Q: Which surface of the target, a helix-turn-helix DNA-binding domain protein, does this antibody Fv cover?

The target sequence: MTTTLLNKAVAQRLGLSESGVSRLRSGSRFPSLAVMQDIEAAFGWTVQDQSDAIRGNTWTSGFEEALSGYAEEHAEDDESVNA

The starting design: VH: EVQLQQSGPELVKPGASVKISCKASGYTFTSHLMNWVKQSHGKSLEWIGDILPRTGGTSYNQKFKARATLTVDKSSSTAYMELRSLTSEDSAVYYCVKTSVSSGNGIYFAVWGTGTTVTVSS VL: DIVMTQSPASLAVSLGQRATISCRASKSLSRSGKNKLHWYQQKPGQPPKLLIYLADKLASGVPVRFSGSGSGTDFTLNIHPVEEEDVATYYCQHGLSWPPTFGSGTKLEIK

Predicted starting complex, target first:
Amino acid sequence: MTTTLLNKAVAQRLGLSESGVSRLRSGSRFPSLAVMQDIEAAFGWTVQDQSDAIRGNTWTSGFEEALSGYAEEHAEDDESVNA
Amino acid sequence: EVQLQQSGPELVKPGASVKISCKASGYTFTSHLMNWVKQSHGKSLEWIGDILPRTGGTSYNQKFKARATLTVDKSSSTAYMELRSLTSEDSAVYYCVKTSVSSGNGIYFAVWGTGTTVTVSS
Amino acid sequence: DIVMTQSPASLAVSLGQRATISCRASKSLSRSGKNKLHWYQQKPGQPPKLLIYLADKLASGVPVRFSGSGSGTDFTLNIHPVEEEDVATYYCQHGLSWPPTFGSGTKLEIK
């Protein structure tokens, strides 16, 4: 599953660059506290659970789960440009 | 205590726009999604969209995306919804709603505003 | 979008009896073992109020005569015993994904 369009939508929601979102999703970079708070507000994945996922090496799977409902909408947006 | 106080009723003509305000108090405004929900004639409820006040980032129901604009003023803890090109189908009560989202609970609407009645009359 | 179908559209029940309201989703609402289905009560002239979350958990302050059950696509709200103050419209809502969507509502009246 990709998404370049999911990265764009998540970046817009969180006030981040698309490349910043890509690094978060791959786990090559972990978020600052401010970004962790925005992830919690937008997707419901708590700062505590994010911290636990970083420490337990489960960040990437945790973030993809947090995005899963949002991913469904934006996948649909890609393909439903026609009314 | 969380309170969402909305602006008063609006009577508008078809083709016009309306902008509704929602003043939040009792919680950290910038840290929670603010949602907007339409209720047509005391029945159907429809999610219009949401905004994350800290970033200004929005998400919209495709049904409303072309005509709705969500904004915030962080300094006054106030959210706004503008709806353009109004028709009689837009006559409804509009609610702002503070979302509690958690990965365990999903999206649910914990605290509802006082409601704003919009009447579109020809 | 996930379509939420409620039945019946209206229901009249005698005081003290059981009211049963049904909600069906067009796809499973289960994720990670939790059903992202919520119920709201709306009394005339008031905003909706959260009643039940995650299919079967009571929101704060909600009396135990309200209960929710079901999983996957089929869910039920039960009110037993029905009291005068329960006259309202009840809505189900899925919170699995964006956009969240609502059922069309069930109006409860007392016979």
């Amino acid at each position: 599953m990709t998404t370049t369009l999911l990265n764009k939508a998540v970046a817009q929601r969180l006030g981040l660059s698309e490349s910043g979102v890509s690094r978060l999703r791959s786990g090559s970079r972990f978020p600052s506290l401010a970004v962790m708070q925005d992830i919690e507000a937008a997707f419901g994945w708590t700062v505590q659970d994010q911290s636990d996922a970083i420490r337990g090496n489960t960040w990437t799977s945790g973030f993809e789960e947090a995005l899963s409902g949002y991913a469904e909408e934006h996948a649909e947006d890609d393909e439903s440009v026609n009314a | 205590e969380v309170q969402l106080q909305q602006s008063g009723p609006e009577l508008v003509k078809p083709g016009a726009s309306v902008k509704i305000s929602c003043k939040a108090s009792g919680y950290t405004f910038t840290s929670h999604l603010m949602n907007w929900v339409k209720q047509s004639h005391g029945k159907s409820l429809e999610w219009i969209g949401d905004i994350l006040p800290r970033t200004g980032g929005t998400s919209y129901n495709q049904k409303f995306k072309a005509r709705a604009t969500l904004t915030v003023d962080k300094s006054s803890s106030t959210a706004y919804m503008e709806l353009r090109s109004l028709t009689s189908e837009d006559s409804a009560v509009y609610y702002c709603v503070k979302t509690s989202v958690s990965s365990g609970n999903g999206i649910y609407f914990a605290v509802w505003g006082t409601g704003t009645t919009v009447t579109v009359s020809s | 979008d996930i379509v939420m179908t409620q039945s019946p559209a209206s229901l009249a029940v005698s005081l003290g009896q059981r009211a049963t309201i049904s909600c069906r989703a067009s796809k499973s609402l289960s994720r990670s073992g939790k059903n992202k289905l919520h119920w709201y009560q709306q009394k005339p002239g008031q905003p909706p109020k959260l009643l039940i979350y995650l299919a079967d958990k009571l929101a704060s302050g909600v009396p135990v005569r309200f209960s929710g059950s079901g999983s996957g696509t089929d869910f039920t709200l039960n009110i037993h015993p029905v009291e005068e103050e329960d006259v309202a419209t009840y809505y189900c809502q899925h919170g699995l994904s964006w956009p969240p969507t609502f059922g069309s509502g069930t109006k409860l009246e007392i016979k």

A: It covers a largely helical, acidic surface: Arg13 and Leu14, the stretch from Asp38 to Gly44, and the region from Glu65 to Glu76. The heavy chain (HC) meets the first two patches and the light chain (LC) the third. Numbering is sequential along each chain, and residues without an HC or LC label belong to the target. All structures and outcomes here are computed predictions, not assay results. Each step is compared with the parent, the best design so far.

Q: What does mutating LC serine 97 to arginine do?

A: The modelled interaction is essentially unchanged, so the parent stays. Serine rests against Gly69, whereas arginine lies against Glu73. A positive charge should suit this acidic helix, but the pose shifts and LC Lys27 loses its salt bridge to Glu72, perhaps cancelling any gain.

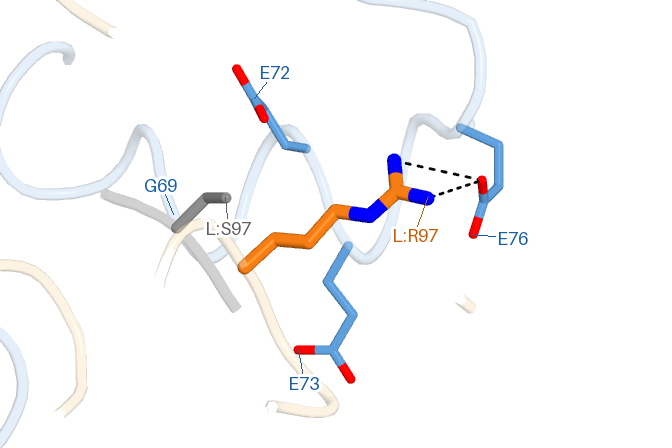
LC serine 97 to arginine near Gly69, Glu72 and Glu73, with the old side chain gray, the new one orange and target residues blue. Dashes in these pictures mark polar contacts in a single prediction; the text counts only contacts that most of the models share.

Q: And HC leucine 33 to tryptophan, with HC serine 103 to tyrosine?

A: The predicted effect is strongly negative. In the parent, HC Leu33 touches Ala42 and HC Ser103 forms a backbone hydrogen bond with Gly44. The variant has no reliable pose. Either large ring could crowd these close contacts.

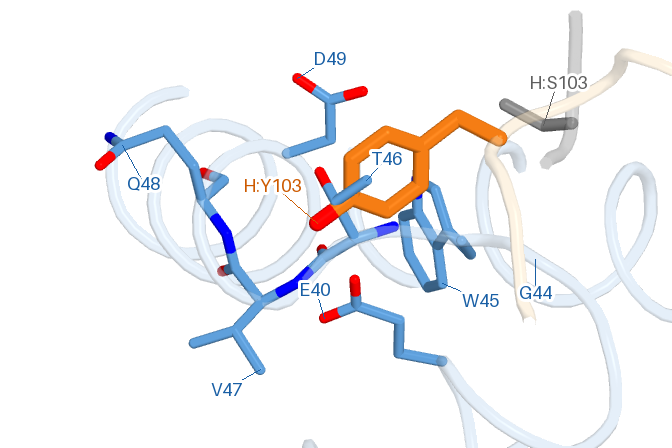
HC serine 103 to tyrosine, overlaid on the parent's pose near Gly44, Trp45 and Thr46.

Q: What about HC leucine 33 and HC serine 102, both to aspartate?

A: The modelled interaction gets much weaker, and the Fv cannot be placed confidently. Aspartate would replace leucine's nonpolar contact with Ala42, while HC Ser102 only grazes Gly44. Two added negative charges plausibly suit this acidic target poorly.

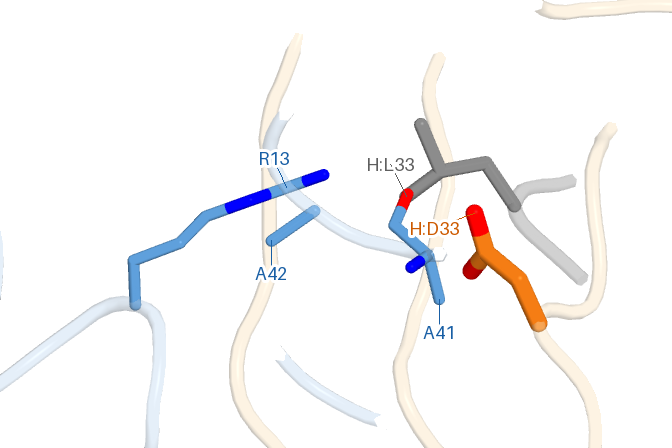
HC leucine 33 to aspartate beside Arg13, Ala41 and Ala42.

Q: How does HC glycine 57 to lysine fare, alongside HC serine 102 to tyrosine?

A: The predicted effect is sharply negative. The original residues sit lightly against the target, glycine by Gln12 and Arg13, serine by Gly44. No dependable pose emerges, but lysine might repel Arg13, or either larger residue might lack room.

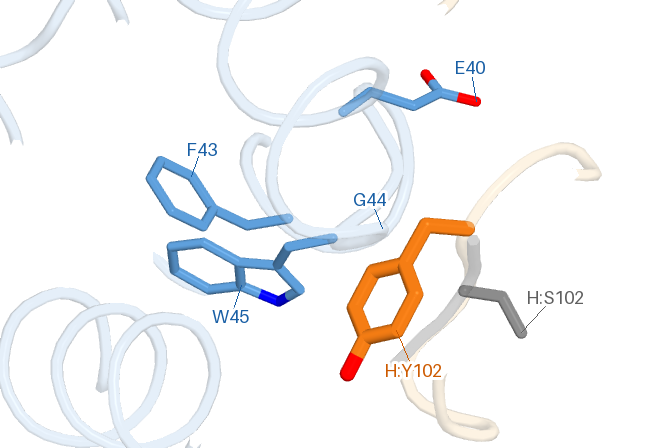
HC serine 102 to tyrosine, overlaid on the parent's pose near Glu40, Phe43 and Gly44.

Q: Suppose HC arginine 54 goes to leucine?

A: The modelled interaction becomes far weaker. Arginine lies against Asp38 and forms a salt bridge with it, which leucine cannot do. This single mutation leaves the pose uncertain, suggesting that the charge pair is an anchor.

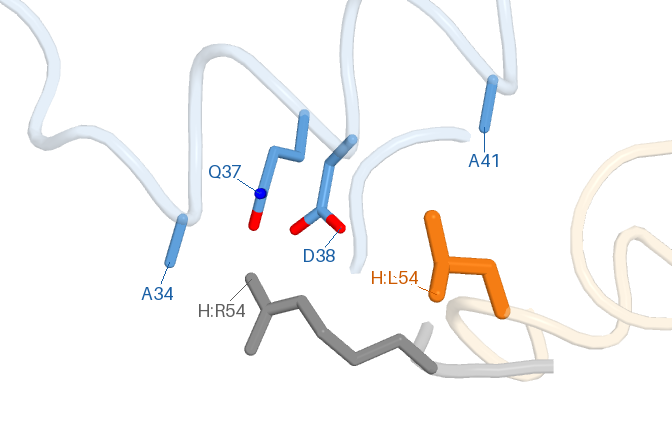
HC arginine 54 to leucine near Ala34, Gln37 and Asp38.

Q: What comes of HC isoleucine 107 to leucine?

A: The predicted effect is positive, and this variant becomes the parent. Neither residue touches the target consistently, so contacts don't explain it. Moving the side-chain branch away from the backbone may help the CDR-H3 loop settle.

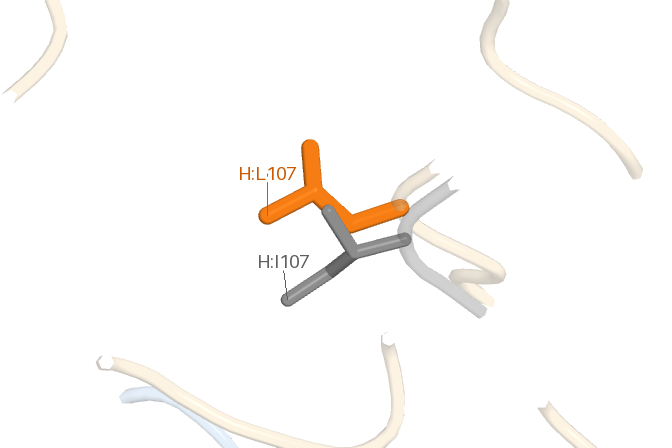
HC isoleucine 107 to leucine, with no target residue near enough to draw.

Q: And HC serine 31 to valine, plus HC phenylalanine 109 to leucine?

A: The modelled interaction gets stronger, and both mutations are carried forward. Valine only brushes Ala41, as serine does, and HC position 109 has no lasting target contact either way. The gains lie elsewhere: HC Leu107 now meets Phe43, HC Asn105 meets Trp45, and HC Gln62 meets Asp77. An indirect adjustment of the loops seems likely, though neither mutation can be credited alone.

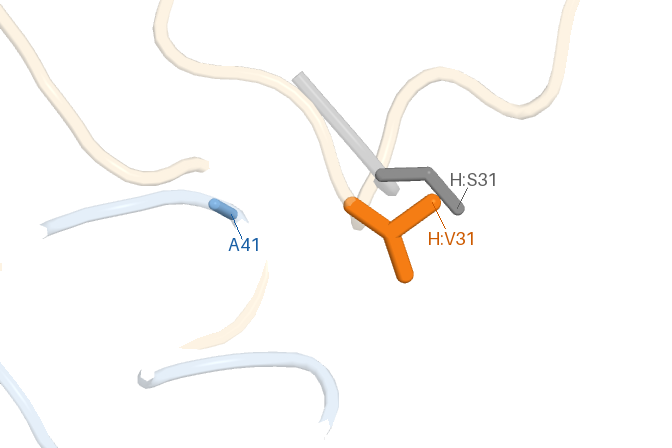
HC serine 31 to valine beside Ala41.

Q: What follows from HC threonine 55 to tyrosine, with HC serine 102 to asparagine?

A: A large negative effect is predicted. Threonine hydrogen-bonds to the Arg13 backbone and nestles against Leu14 and Gly15. Tyrosine loses that bond and lies across Gly15, Leu16 and Ala34, while asparagine trades faint contacts with Gly44 and Thr46 for one with Glu40. The pose moves, separating HC Leu33 from Ala42 and HC Val101 from Gly44. The new contacts, including a hydrogen bond from HC Arg54 to Gln37, apparently cannot compensate.

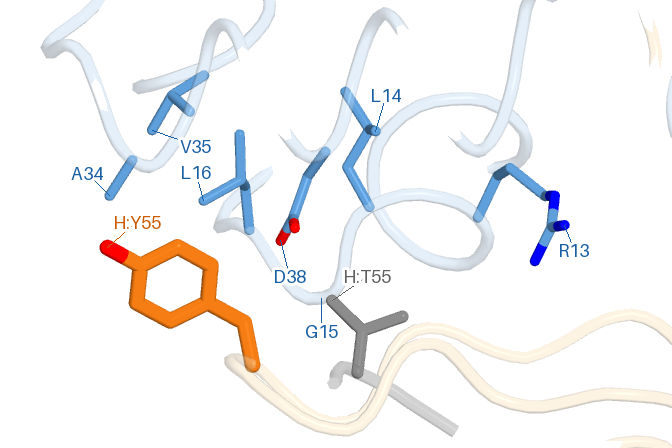
HC threonine 55 to tyrosine near Arg13, Gly15, Leu16 and Ala34.

Q: How about HC leucine 107 to methionine?

A: The modelled interaction weakens. Methionine keeps leucine's contacts with Phe43 and Gly44 and adds Ala42, and HC Ser103 gains a hydrogen bond to Asp49. However, HC Asn105 leaves Trp45 and HC Gln62 leaves Asp77. Leucine's particular shape may support the loop better than a flexible chain.

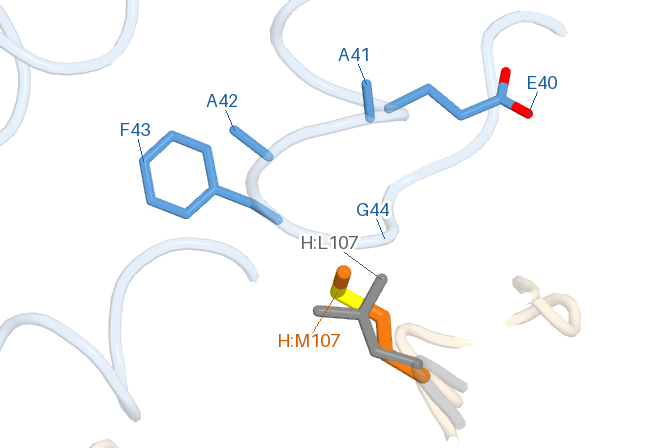
HC leucine 107 to methionine near Ala42, Phe43 and Gly44.

Q: And HC leucine 33 to phenylalanine, together with HC glycine 106 to aspartate?

A: Here the predicted effect is heavily negative. Phenylalanine retains the contacts with Ala41 and Ala42 and also reaches Arg13, while aspartate loses glycine's light touch on Gly44. The Fv shifts, HC Thr55 switches its hydrogen bond from the Arg13 backbone to that of Leu14, and HC Val101 leaves Gly44. Either the bulk or the charge could be displacing it.

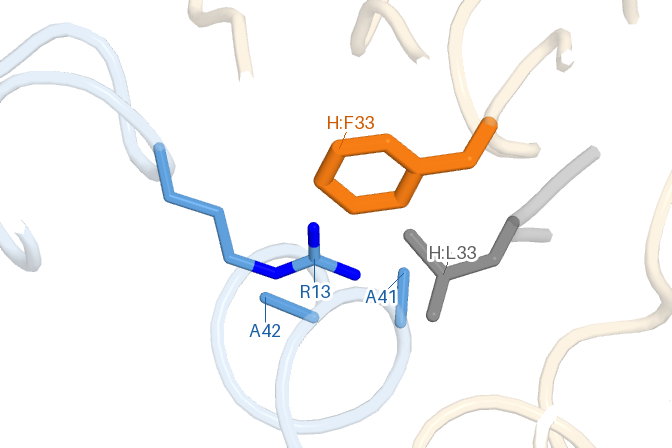
HC leucine 33 to phenylalanine beside Arg13, Ala41 and Ala42.

Q: What happens with HC serine 103 to threonine and LC tryptophan 98 to leucine?

A: The modelled interaction gets considerably weaker. Tryptophan spans Phe43, Gly69, Tyr70 and Glu73, but leucine reaches only Tyr70, and LC Arg31 loses its salt bridge with Glu65. Threonine merely swaps marginal contacts, Thr46 and Asp49 for Gly44, so the missing ring is the likelier cause.

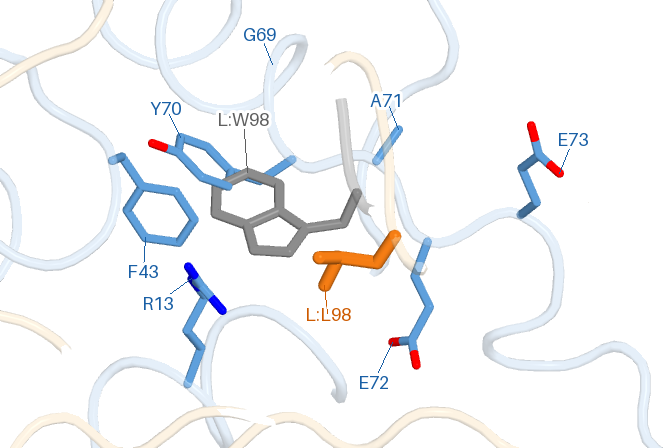
LC tryptophan 98 to leucine near Phe43, Gly69, Tyr70 and Glu73.

Q: What of HC glycine 57 to glutamate, paired with LC tryptophan 98 to phenylalanine?

A: The predicted effect is very negative, and no trustworthy pose remains. In this parent, the glycine backbone hydrogen-bonds to Arg13. Glutamate might disturb that close approach despite its complementary charge, and phenylalanine may cover too little of tryptophan's patch.

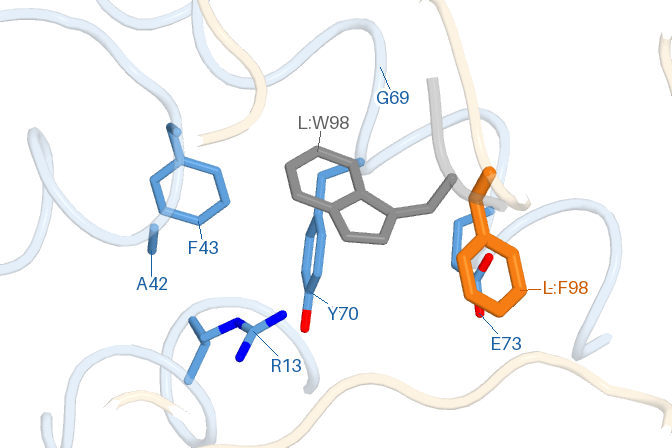
LC tryptophan 98 to phenylalanine, overlaid on the parent's pose near Phe43, Tyr70 and Glu73.

Q: And HC leucine 52 to aspartate, with LC leucine 96 to glutamate?

A: A far weaker interaction is modelled, without a convincing pose. HC Leu52 rests on Asp38, so aspartate would bring like charges together. LC Leu96 just skims Gly69, where glutamate would face an acidic helix. Repulsion is plausible at both sites.

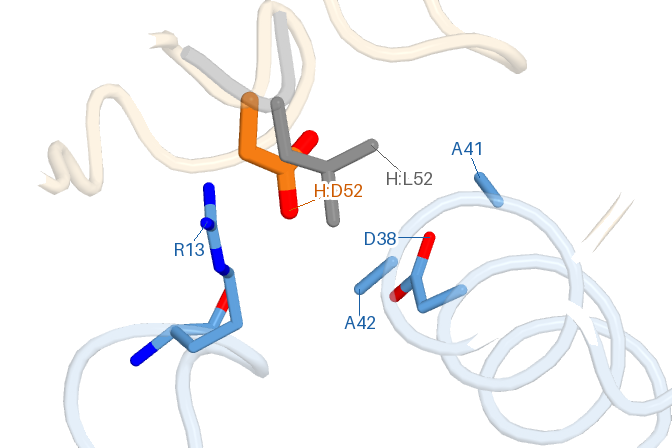
HC leucine 52 to aspartate, overlaid on the parent's pose near Arg13, Asp38 and Ala42.

Q: What does LC tryptophan 98 to asparagine do?

A: Its predicted effect is markedly negative. Asparagine touches only Glu73, giving up Phe43, Gly69 and Tyr70, and the more distant contacts with Trp45, Asp77 and Glu65 also suffer. This lone mutation supports the idea that the broad ring holds the interface together.

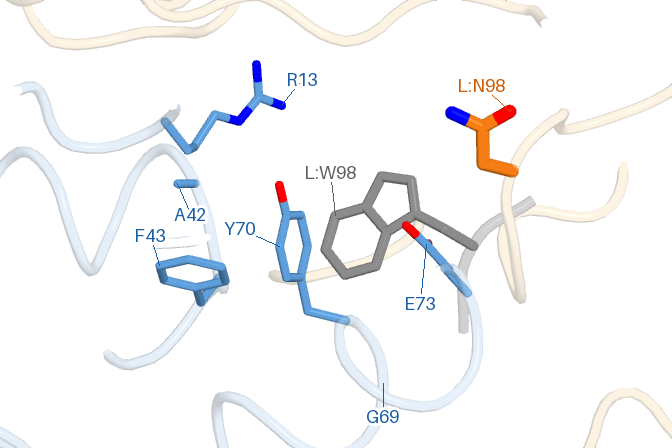
LC tryptophan 98 to asparagine near Phe43, Gly69, Tyr70 and Glu73.

Q: How do HC glycine 57 to histidine and HC leucine 107 to isoleucine fare?

A: The modelled interaction gets much weaker, and the placement is unreliable. Histidine adds bulk where glycine bonds to Arg13, and isoleucine undoes an earlier gain at a position now touching Phe43 and Gly44. Both may contribute.

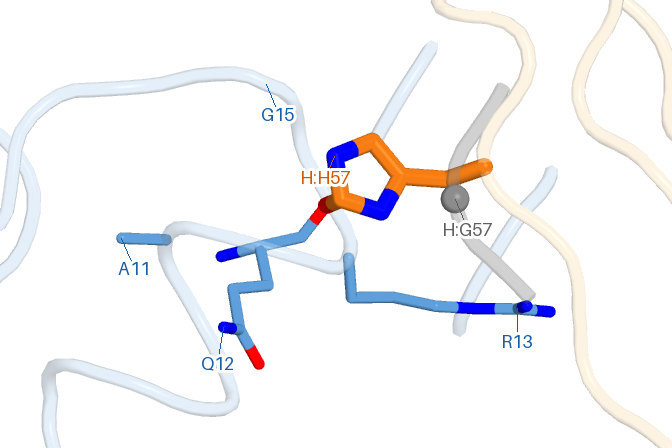
HC glycine 57 to histidine, with Gln12, Arg13 and Gly15.

Q: Which design comes out best overall?

A: The one carrying HC serine 31 to valine, HC isoleucine 107 to leucine and HC phenylalanine 109 to leucine. Its modelled interaction is far stronger than the starting design's, with moderate confidence in the interface.

Its sequence: VH: EVQLQQSGPELVKPGASVKISCKASGYTFTVHLMNWVKQSHGKSLEWIGDILPRTGGTSYNQKFKARATLTVDKSSSTAYMELRSLTSEDSAVYYCVKTSVSSGNGLYLAVWGTGTTVTVSS VL: DIVMTQSPASLAVSLGQRATISCRASKSLSRSGKNKLHWYQQKPGQPPKLLIYLADKLASGVPVRFSGSGSGTDFTLNIHPVEEEDVATYYCQHGLSWPPTFGSGTKLEIK

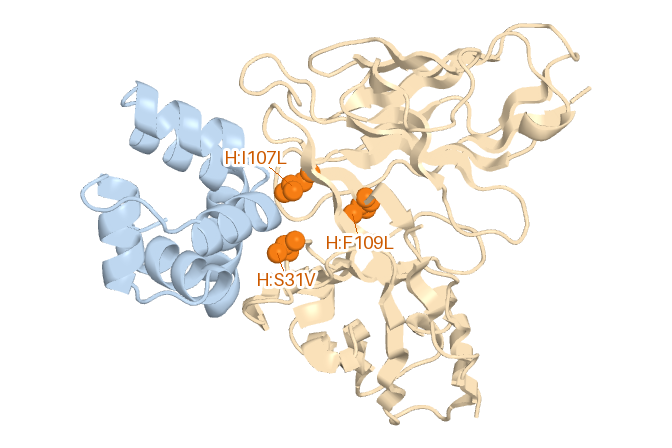
The final complex, with the target pale blue, the binder pale orange and the mutated side chains as orange spheres.

Q: So what does this target want from a binder?

A: The predictions favor matched charges: HC Arg54 against Asp38, HC Asp50 against Arg13, and LC Lys27 and LC Arg31 against Glu72 and Glu65. They favor a broad aromatic, LC Trp98, across Phe43 and Tyr70, and leucine at HC positions 33, 52 and 107, along Asp38 to Gly44. Beside Arg13, they favor small hydrogen-bonding residues, HC Thr55 and HC Gly57.

They argue against removing the HC arginine 54 charge or shrinking LC tryptophan 98. More tentatively, since the evidence comes from paired mutations, they disfavor added acids near the target's acidic patches and extra bulk at HC positions 33, 55 and 57. The predicted gains come from modest hydrophobic substitutions at positions that initially have little or no target contact, with the existing anchors left in place.